# Swapping side chains on a minibinder for a ChrR-like cupin

A glutamate in a loop near the target's N terminus stands out at this site: it meets a tyrosine from one binder helix and a lysine from another. The target is a ChrR-like cupin domain-containing protein from Piscirickettsiaceae, and the binder is an 87-residue helical miniprotein. All structures and binding effects described here are computed, not measured in a laboratory.

Target sequence: MFVIKSEDNEYVESGIDGISQSSLWDNGTNGGTSLVRLKANAYFPSHSHPGWEQAYVLAGTINVGNVTLNKGDYLFAEPGDIHDARALEDTELLVFTEKGIELLENS

Starting binder sequence: NKKQMLKMLFNQVKNQIKYIKEQLEEVPDDPKYKELKKALEELLKAGRKLQEMFENGDDDKTIQEKFQEFQRMLQDYRNLKRKLKQQ

The two are predicted to dock like this:
Amino acid sequence: MFVIKSEDNEYVESGIDGISQSSLWDNGTNGGTSLVRLKANAYFPSHSHPGWEQAYVLAGTINVGNVTLNKGDYLFAEPGDIHDARALEDTELLVFTEKGIELLENS
Amino acid sequence: NKKQMLKMLFNQVKNQIKYIKEQLEEVPDDPKYKELKKALEELLKAGRKLQEMFENGDDDKTIQEKFQEFQRMLQDYRNLKRKLKQQ
């Protein structure tokens, strides 16, 4: 058992404007748990997951593909799902991935 | 969009290298933190090699494998840092 106190979270900017993350746990298979912060209008382009992805909205509002998620909503994405995301306001997510994200080899 | 995705990963690695350098400057000069400093030095070497691979246009699969290895090394560093702070 280990604990990360919220004051010890360290956010590092991603490679995407307006998106930062704090890694909490590595599951040993290229996945894990992260906190993700998105500024309003931040856009995560279409990407794929070799494993499943779970997300829970801690704050804000975000479009994932054609679906709007609000605070308290839960998302399960099956392996191989492709989606984009756009924050409609400042948003914070708890995200689990089984096997991380893979680069799209050919569009 | 593949080119855009590679650019985003490259930017992420650059941001992570900046974070590692900042961490190195803040690590106390104390035997308690010797292992932590060594982990940061290894991270910086790995990050610089990965940055070079992006710049040289190395094989995408190889870059992805090294990127994932680098992410695991970063998490190991964070775990070690947390354990030392809780003592």

That glutamate is target E10, which hydrogen-bonds to binder Y19 on helix 1 and forms a salt bridge with binder K81 on helix 3. Elsewhere on helix 1, L6 and L9 rest on target L103, M8 covers target G15 and I16, and N15 hydrogen-bonds to the backbone of target E13 and S14. On helix 3, Q68, Q75 and R82 lie against target N30, D26 and I4, respectively.

Each variant is built from the best design so far, called the baseline, and compared with it. Swaps always refer to binder residues.

## L9→Q, N11→H, Q64→R and Q68→L

Together, these swaps decrease the binder's predicted affinity for the target, so the baseline stays. On helix 1, Q9 loses the leucine's contact with target L103, and H11 only grazes target G15, where asparagine sat snugly. On helix 3, position 64 trades faint contact with target I101 to L103 for faint contact with N30, while L68 keeps the glutamine's place against N30. Losing a leucine-to-leucine contact is a plausible cost, but no swap is tested separately.

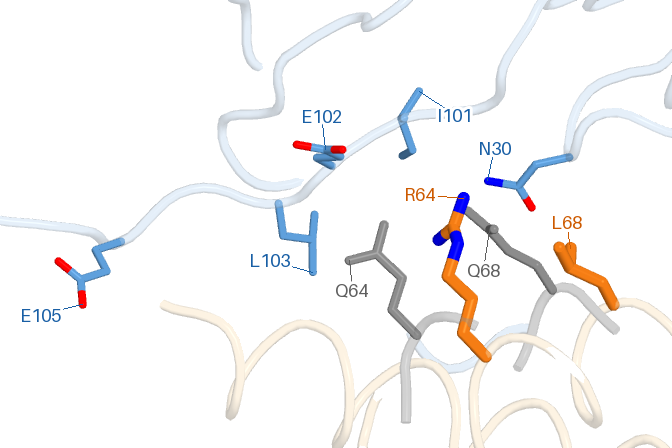
Q64→R and Q68→L near target N30 and I101 to L103, with old side chains gray, new ones orange and target residues blue. Each close-up shows one of several predicted models, with close polar atoms joined by dashes; a bond that most other predictions lack is treated as absent in the text.

## Q75→G

Predicted binding improves under Q75→G, and this variant becomes the baseline. The glutamine pressed against D26 in a target strand, whereas glycine hardly reaches it. Elsewhere, binder L6 and Q64 settle onto target L104 and binder F67 onto L103, while M8 loses its packing against target G15. Glycine usually destabilizes a helix, so the gain may come from clearing space for the binder to sit differently.

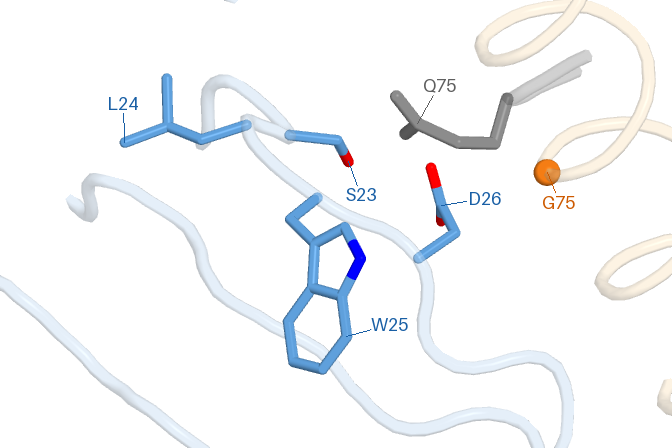
Q75→G beside target S23, L24, W25 and D26.

## Q68→D

The binder bearing Q68→D is predicted to engage the target more tightly than the baseline does, and the swap is carried forward. In the baseline, Q68 only brushes target N30 and L103. D68 hydrogen-bonds to N30 through its own backbone, and farther along helix 3, R78 and R82 gain hydrogen bonds to target S23. Since these bonds do not use the new carboxylate, the shorter side chain may help indirectly, by letting the helix seat better.

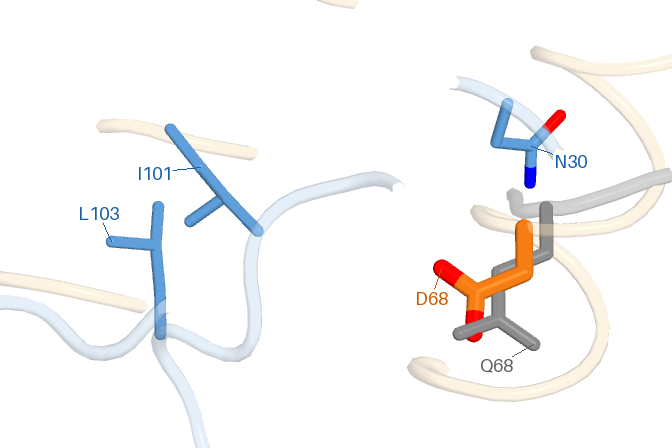
Q68→D with target N30, I101 and L103.

## Y19→N

With Y19→N as the challenger, the baseline is expected to remain the better binder, and it is retained. Tyrosine hydrogen-bonds to target E10 and lies against both E10 and V12. Asparagine keeps only a light touch on V12. Its amide can donate a hydrogen bond, but it is probably too short to span this gap, and it offers no ring for packing.

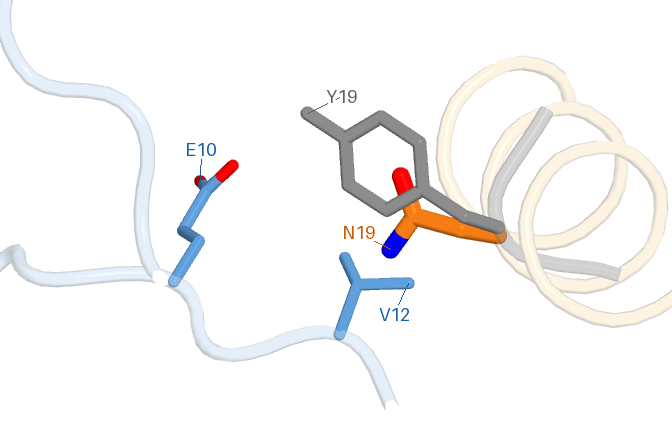
Y19→N opposite target E10 and V12.

## K61→R

The K61→R variant brings no predicted gain or loss and is set aside. Neither side chain holds a lasting contact with the target from this spot on helix 3, and the positive charge is conserved.

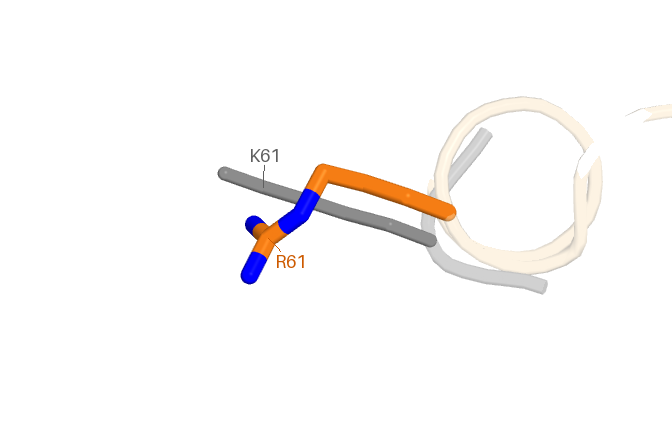
K61→R, with no target residue near enough to draw.

## M5→R, Q64→H, R78→M and K81→I

It would seem that these swaps leave predicted affinity far lower, and none is kept. In the baseline, M5 and Q64 rest on target L103 and L104, respectively. Binder R78 hydrogen-bonds to target S23 and forms a salt bridge with D26, while K81 pairs with target E10.

The variant cannot be placed reliably on the target, so its contacts are unknown. Removing the positive partners of D26 and E10 could hurt, as could putting a charge beside L103, but their shares cannot be separated.

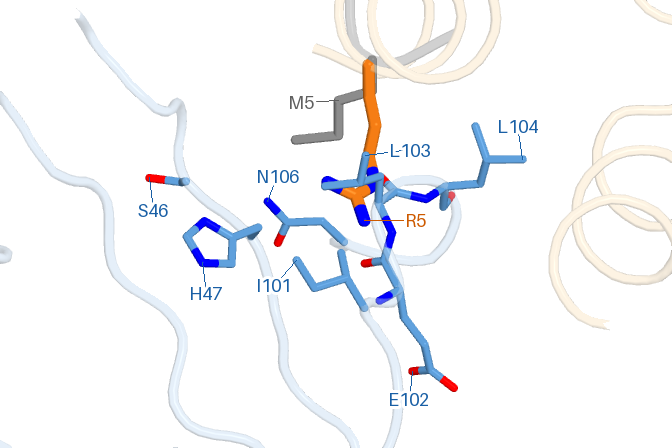
M5→R, laid onto the earlier design's pose, near target S46, H47, L103 and L104.

## D60→N

Within the binder, D60→N does not appreciably alter predicted affinity, and the baseline stands. Both residues just skim target L104 from helix 3. They are similar in size, and the negative charge appears to matter little here.

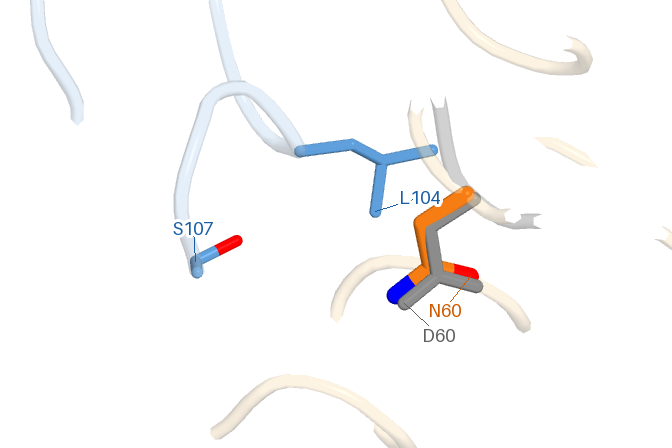
D60→N near target L104 and S107.

## M5→Y, Y19→M, Q71→N and K81→H

Predicted binding is severely impaired under this combination, which is dropped. The baseline has M5 against target L103, Q71 lightly touching target N30, and both Y19 and K81 bonded to target E10. No trustworthy arrangement emerges for the variant. Methionine lacks the tyrosine hydroxyl, and histidine is shorter than lysine and usually neutral, so losing the hold on E10 is a reasonable but unproven explanation.

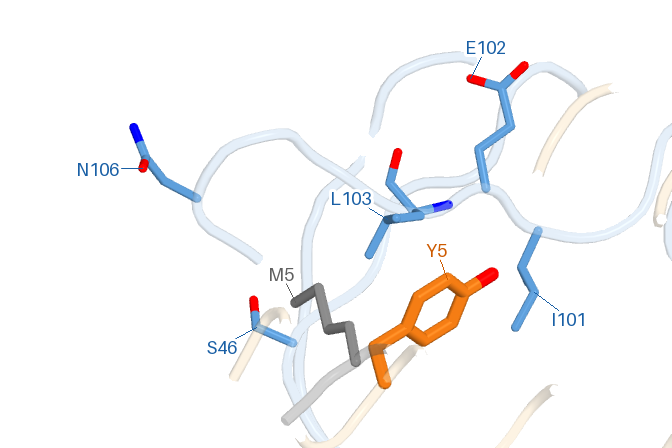
M5→Y among target S46, I101, E102, L103 and N106.

## Q86→N

The binder bearing Q86→N is modelled to engage the target about as tightly as the baseline, which stays in place. Near the end of helix 3, either amide lies against target F2, so shortening the side chain by one carbon preserves the contact.

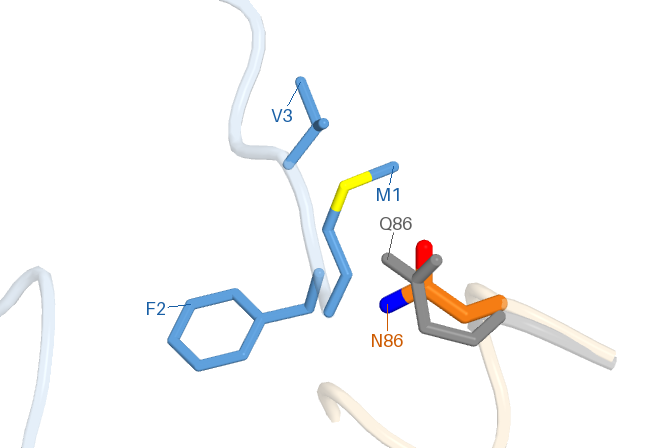
Q86→N beside target M1, F2 and V3.

## Y19→R

If Y19→R goes ahead, the result is expected to bind less well than the baseline, so tyrosine stays. Arginine makes a salt bridge with target E10 but gives up the packing against E10 and V12. Binder N15 also stops packing against target E13. Taken with Y19→N, this suggests that a polar partner for E10 is insufficient and that the ring's fit matters too.

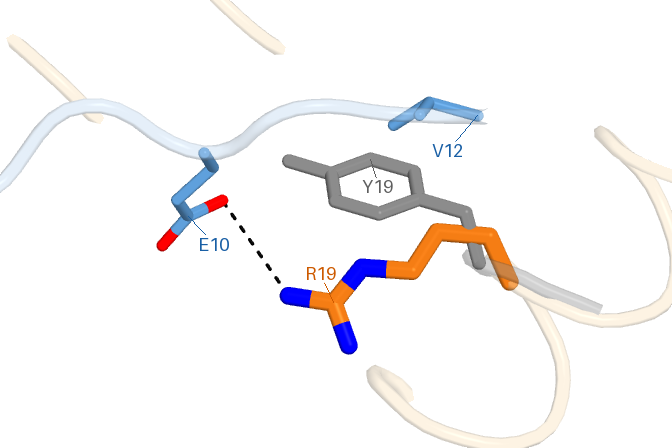
Y19→R opposite target E10 and V12.

## L6→R

The L6→R variant is a predicted draw and is not adopted. Leucine sits against target L104, which arginine only brushes, and binder Q64 also loses its packing there. These contacts with L104 seem dispensable in this setting.

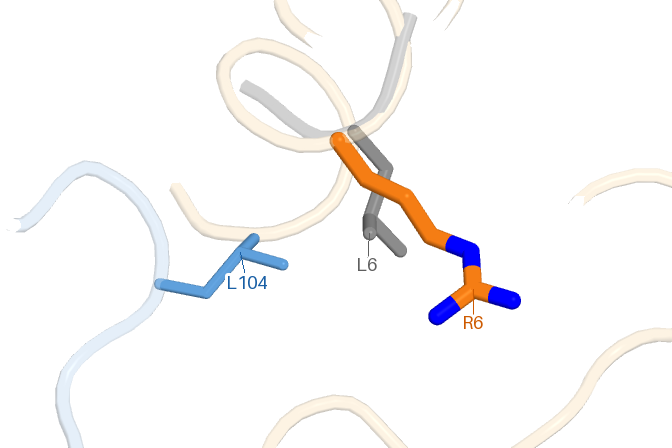
L6→R next to target L104.

## N1→S, M8→I, D60→N and N79→G

This set appears to leave predicted affinity higher, and the whole set enters the baseline. I8 retains the methionine's contacts with target I16 and P45 and adds G15. Position 1 stays out of steady contact, position 60 still skims target L104, and G79 gives up a faint contact with target D26. Binder R82 loses its hydrogen bonds to target S23 and its packing against W25.

A branched hydrophobic side chain may fit the G15 and I16 loop better, but I8 cannot take the credit alone. Only D60→N has been tried separately, with no clear effect.

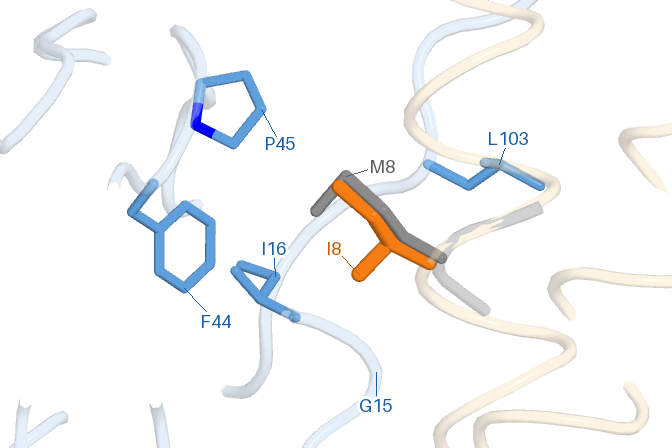
M8→I with target G15, I16, F44, P45 and L103.

## Q86→N on the updated baseline

The Q86→N swap leaves predicted affinity essentially unaltered and is not kept. Q86 now makes only glancing contact with target M1 and F2, and N86 only with F2, so there seems to be little to lose.

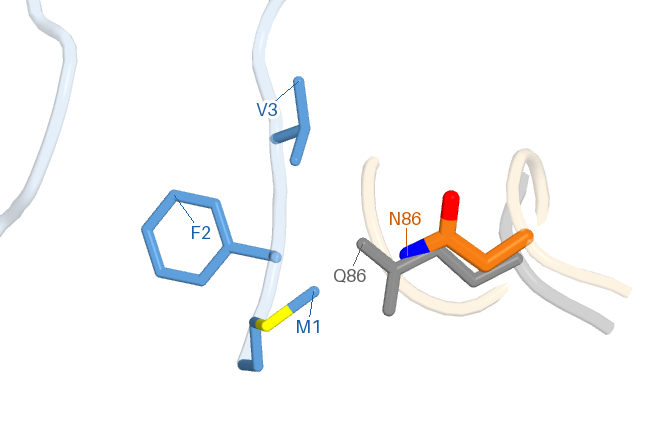
Q86→N near target M1, F2 and V3.

## G75→Q

Computed binding is impaired under G75→Q, so glycine remains. The restored glutamine presses on target D26, which glycine scarcely reaches, while binder R78 loses its salt bridge to D26 and its packing against S23. Binder D68 exchanges its backbone hydrogen bond to target N30 for a side-chain one, and R82 gains contact with target I4.

The swap has now been tested in both directions, and both favor glycine. Here, glutamine may crowd D26 and displace a more useful interaction.

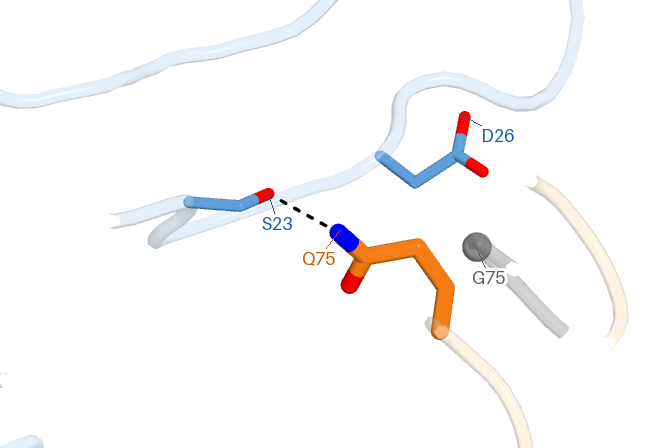
G75→Q beside target S23 and D26.

## V13→T

The binder bearing V13→T is predicted to hold the target about as tightly as the baseline, which is unchanged. Threonine adds a hydroxyl while keeping valine's shape, and neither residue makes steady contact with the target from this helix 1 position.

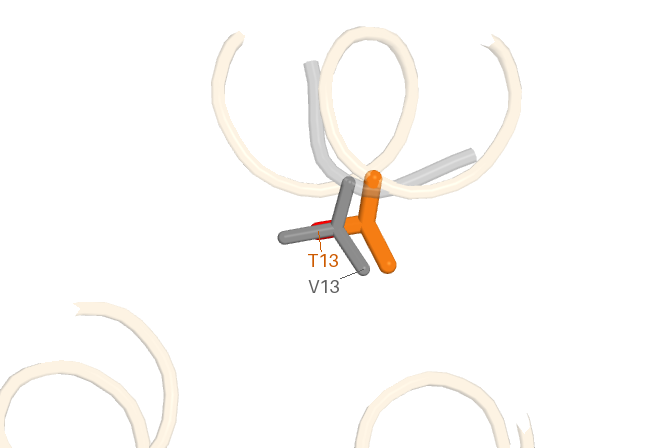
V13→T, with no target residue close enough to show.

## K2→V, N60→Y, Q71→N and R78→V

Against this variant, the baseline is expected to be the far better binder, and it stays. In the baseline, K2 lies along target E105, N106 and S107, while R78 rests on target S23 and pairs with D26. Binder N60 and Q71 merely graze target L104 and N30, respectively.

The variant's placement is too uncertain to read contacts from. Valine has neither the reach nor the charge of lysine or arginine, making positions 2 and 78 plausible sources of the loss, though the other swaps may contribute.

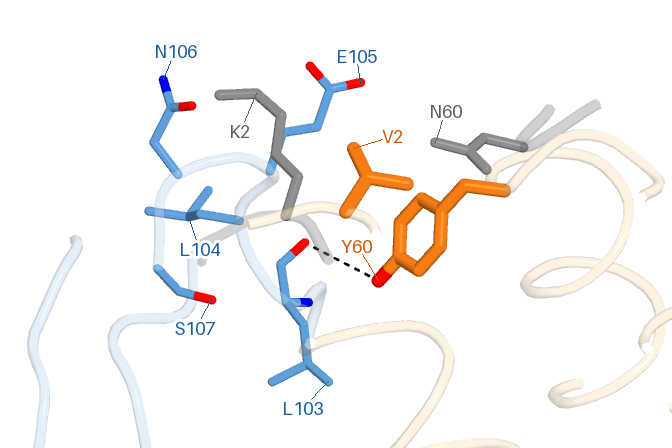
K2→V and N60→Y along target L103 to S107.

## M5→Y, L6→D, K61→H and Q86→Y

This variant is one to drop, as it is predicted to bind worse. Y5 rests on target L103 as methionine does, and positions 6 and 61 have no steady target contact before or after. Y86 replaces faint contacts with target M1 and F2 with a hydrogen bond to the backbone of V3. These contacts do not explain the loss.

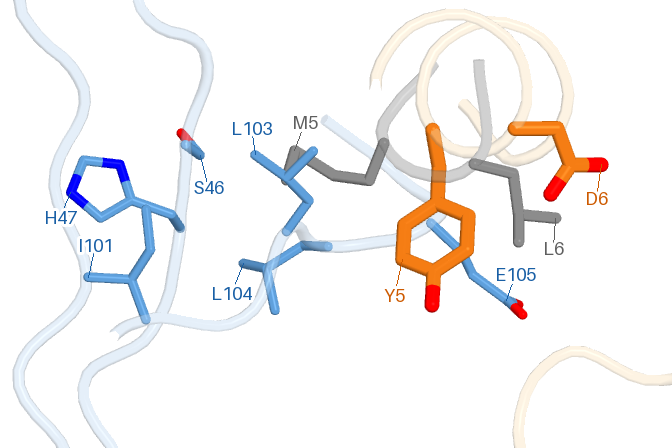
M5→Y and L6→D near target S46, H47, L103 and L104.

## Q86→G

It would seem that Q86→G leaves predicted affinity about where it was, and the baseline is retained. Removing the side chain ends its light contact with target M1 and F2. As with the asparagine variants, this suggests that Q86 contributes little.

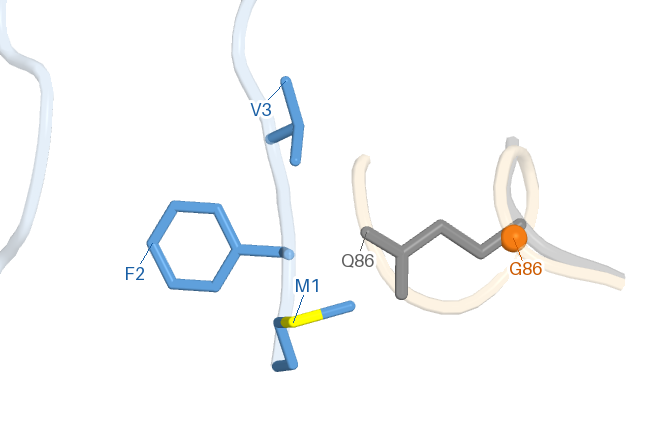
Q86→G beside target M1, F2 and V3.

## The final design

The best design carries N1→S, M8→I, D60→N, Q68→D, Q75→G and N79→G. It is predicted to bind far better than the starting design, and its interface is modelled with confidence.

Final binder sequence: SKKQMLKILFNQVKNQIKYIKEQLEEVPDDPKYKELKKALEELLKAGRKLQEMFENGDDNKTIQEKFDEFQRMLGDYRGLKRKLKQQ

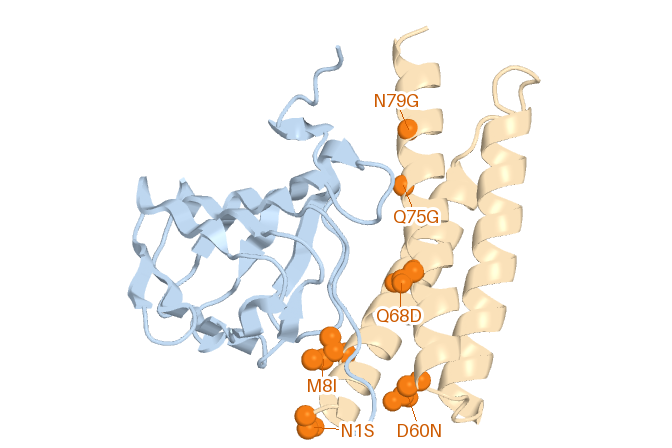
The final complex, with the target pale blue, the binder pale orange and side chains that differ from the start as orange spheres.

## What this target wants from a binder

On helix 1, the predictions favor tyrosine at position 19, where it both hydrogen-bonds to target E10 and packs against V12. Asparagine and arginine each fall short. The best design also places hydrophobic M5 and L9 against target L103, and I8 against target G15, I16 and P45, with K2 along the target's C-terminal tail. Evidence for these positions comes only from combined swaps. Binder N15, never varied, supplies an amide to bond with the backbone of target E13 and S14.

On helix 3, single swaps support glycine over glutamine at 75, beside target D26, and aspartate over glutamine at 68, beside target N30. The predictions also appear to favor long, positive side chains at 78 and 81, paired with target D26 and E10. Every variant replacing either is predicted to bind far worse, although each carries other swaps too.

Binder positions 6, 13, 60, 61 and 86 tolerate the single swaps tried, without predicted gain. The predictions argue against crowding target D26, giving up the ring of binder Y19 and, less certainly, placing polar side chains against target L103 or leaving the target's acidic residues without their positive partners.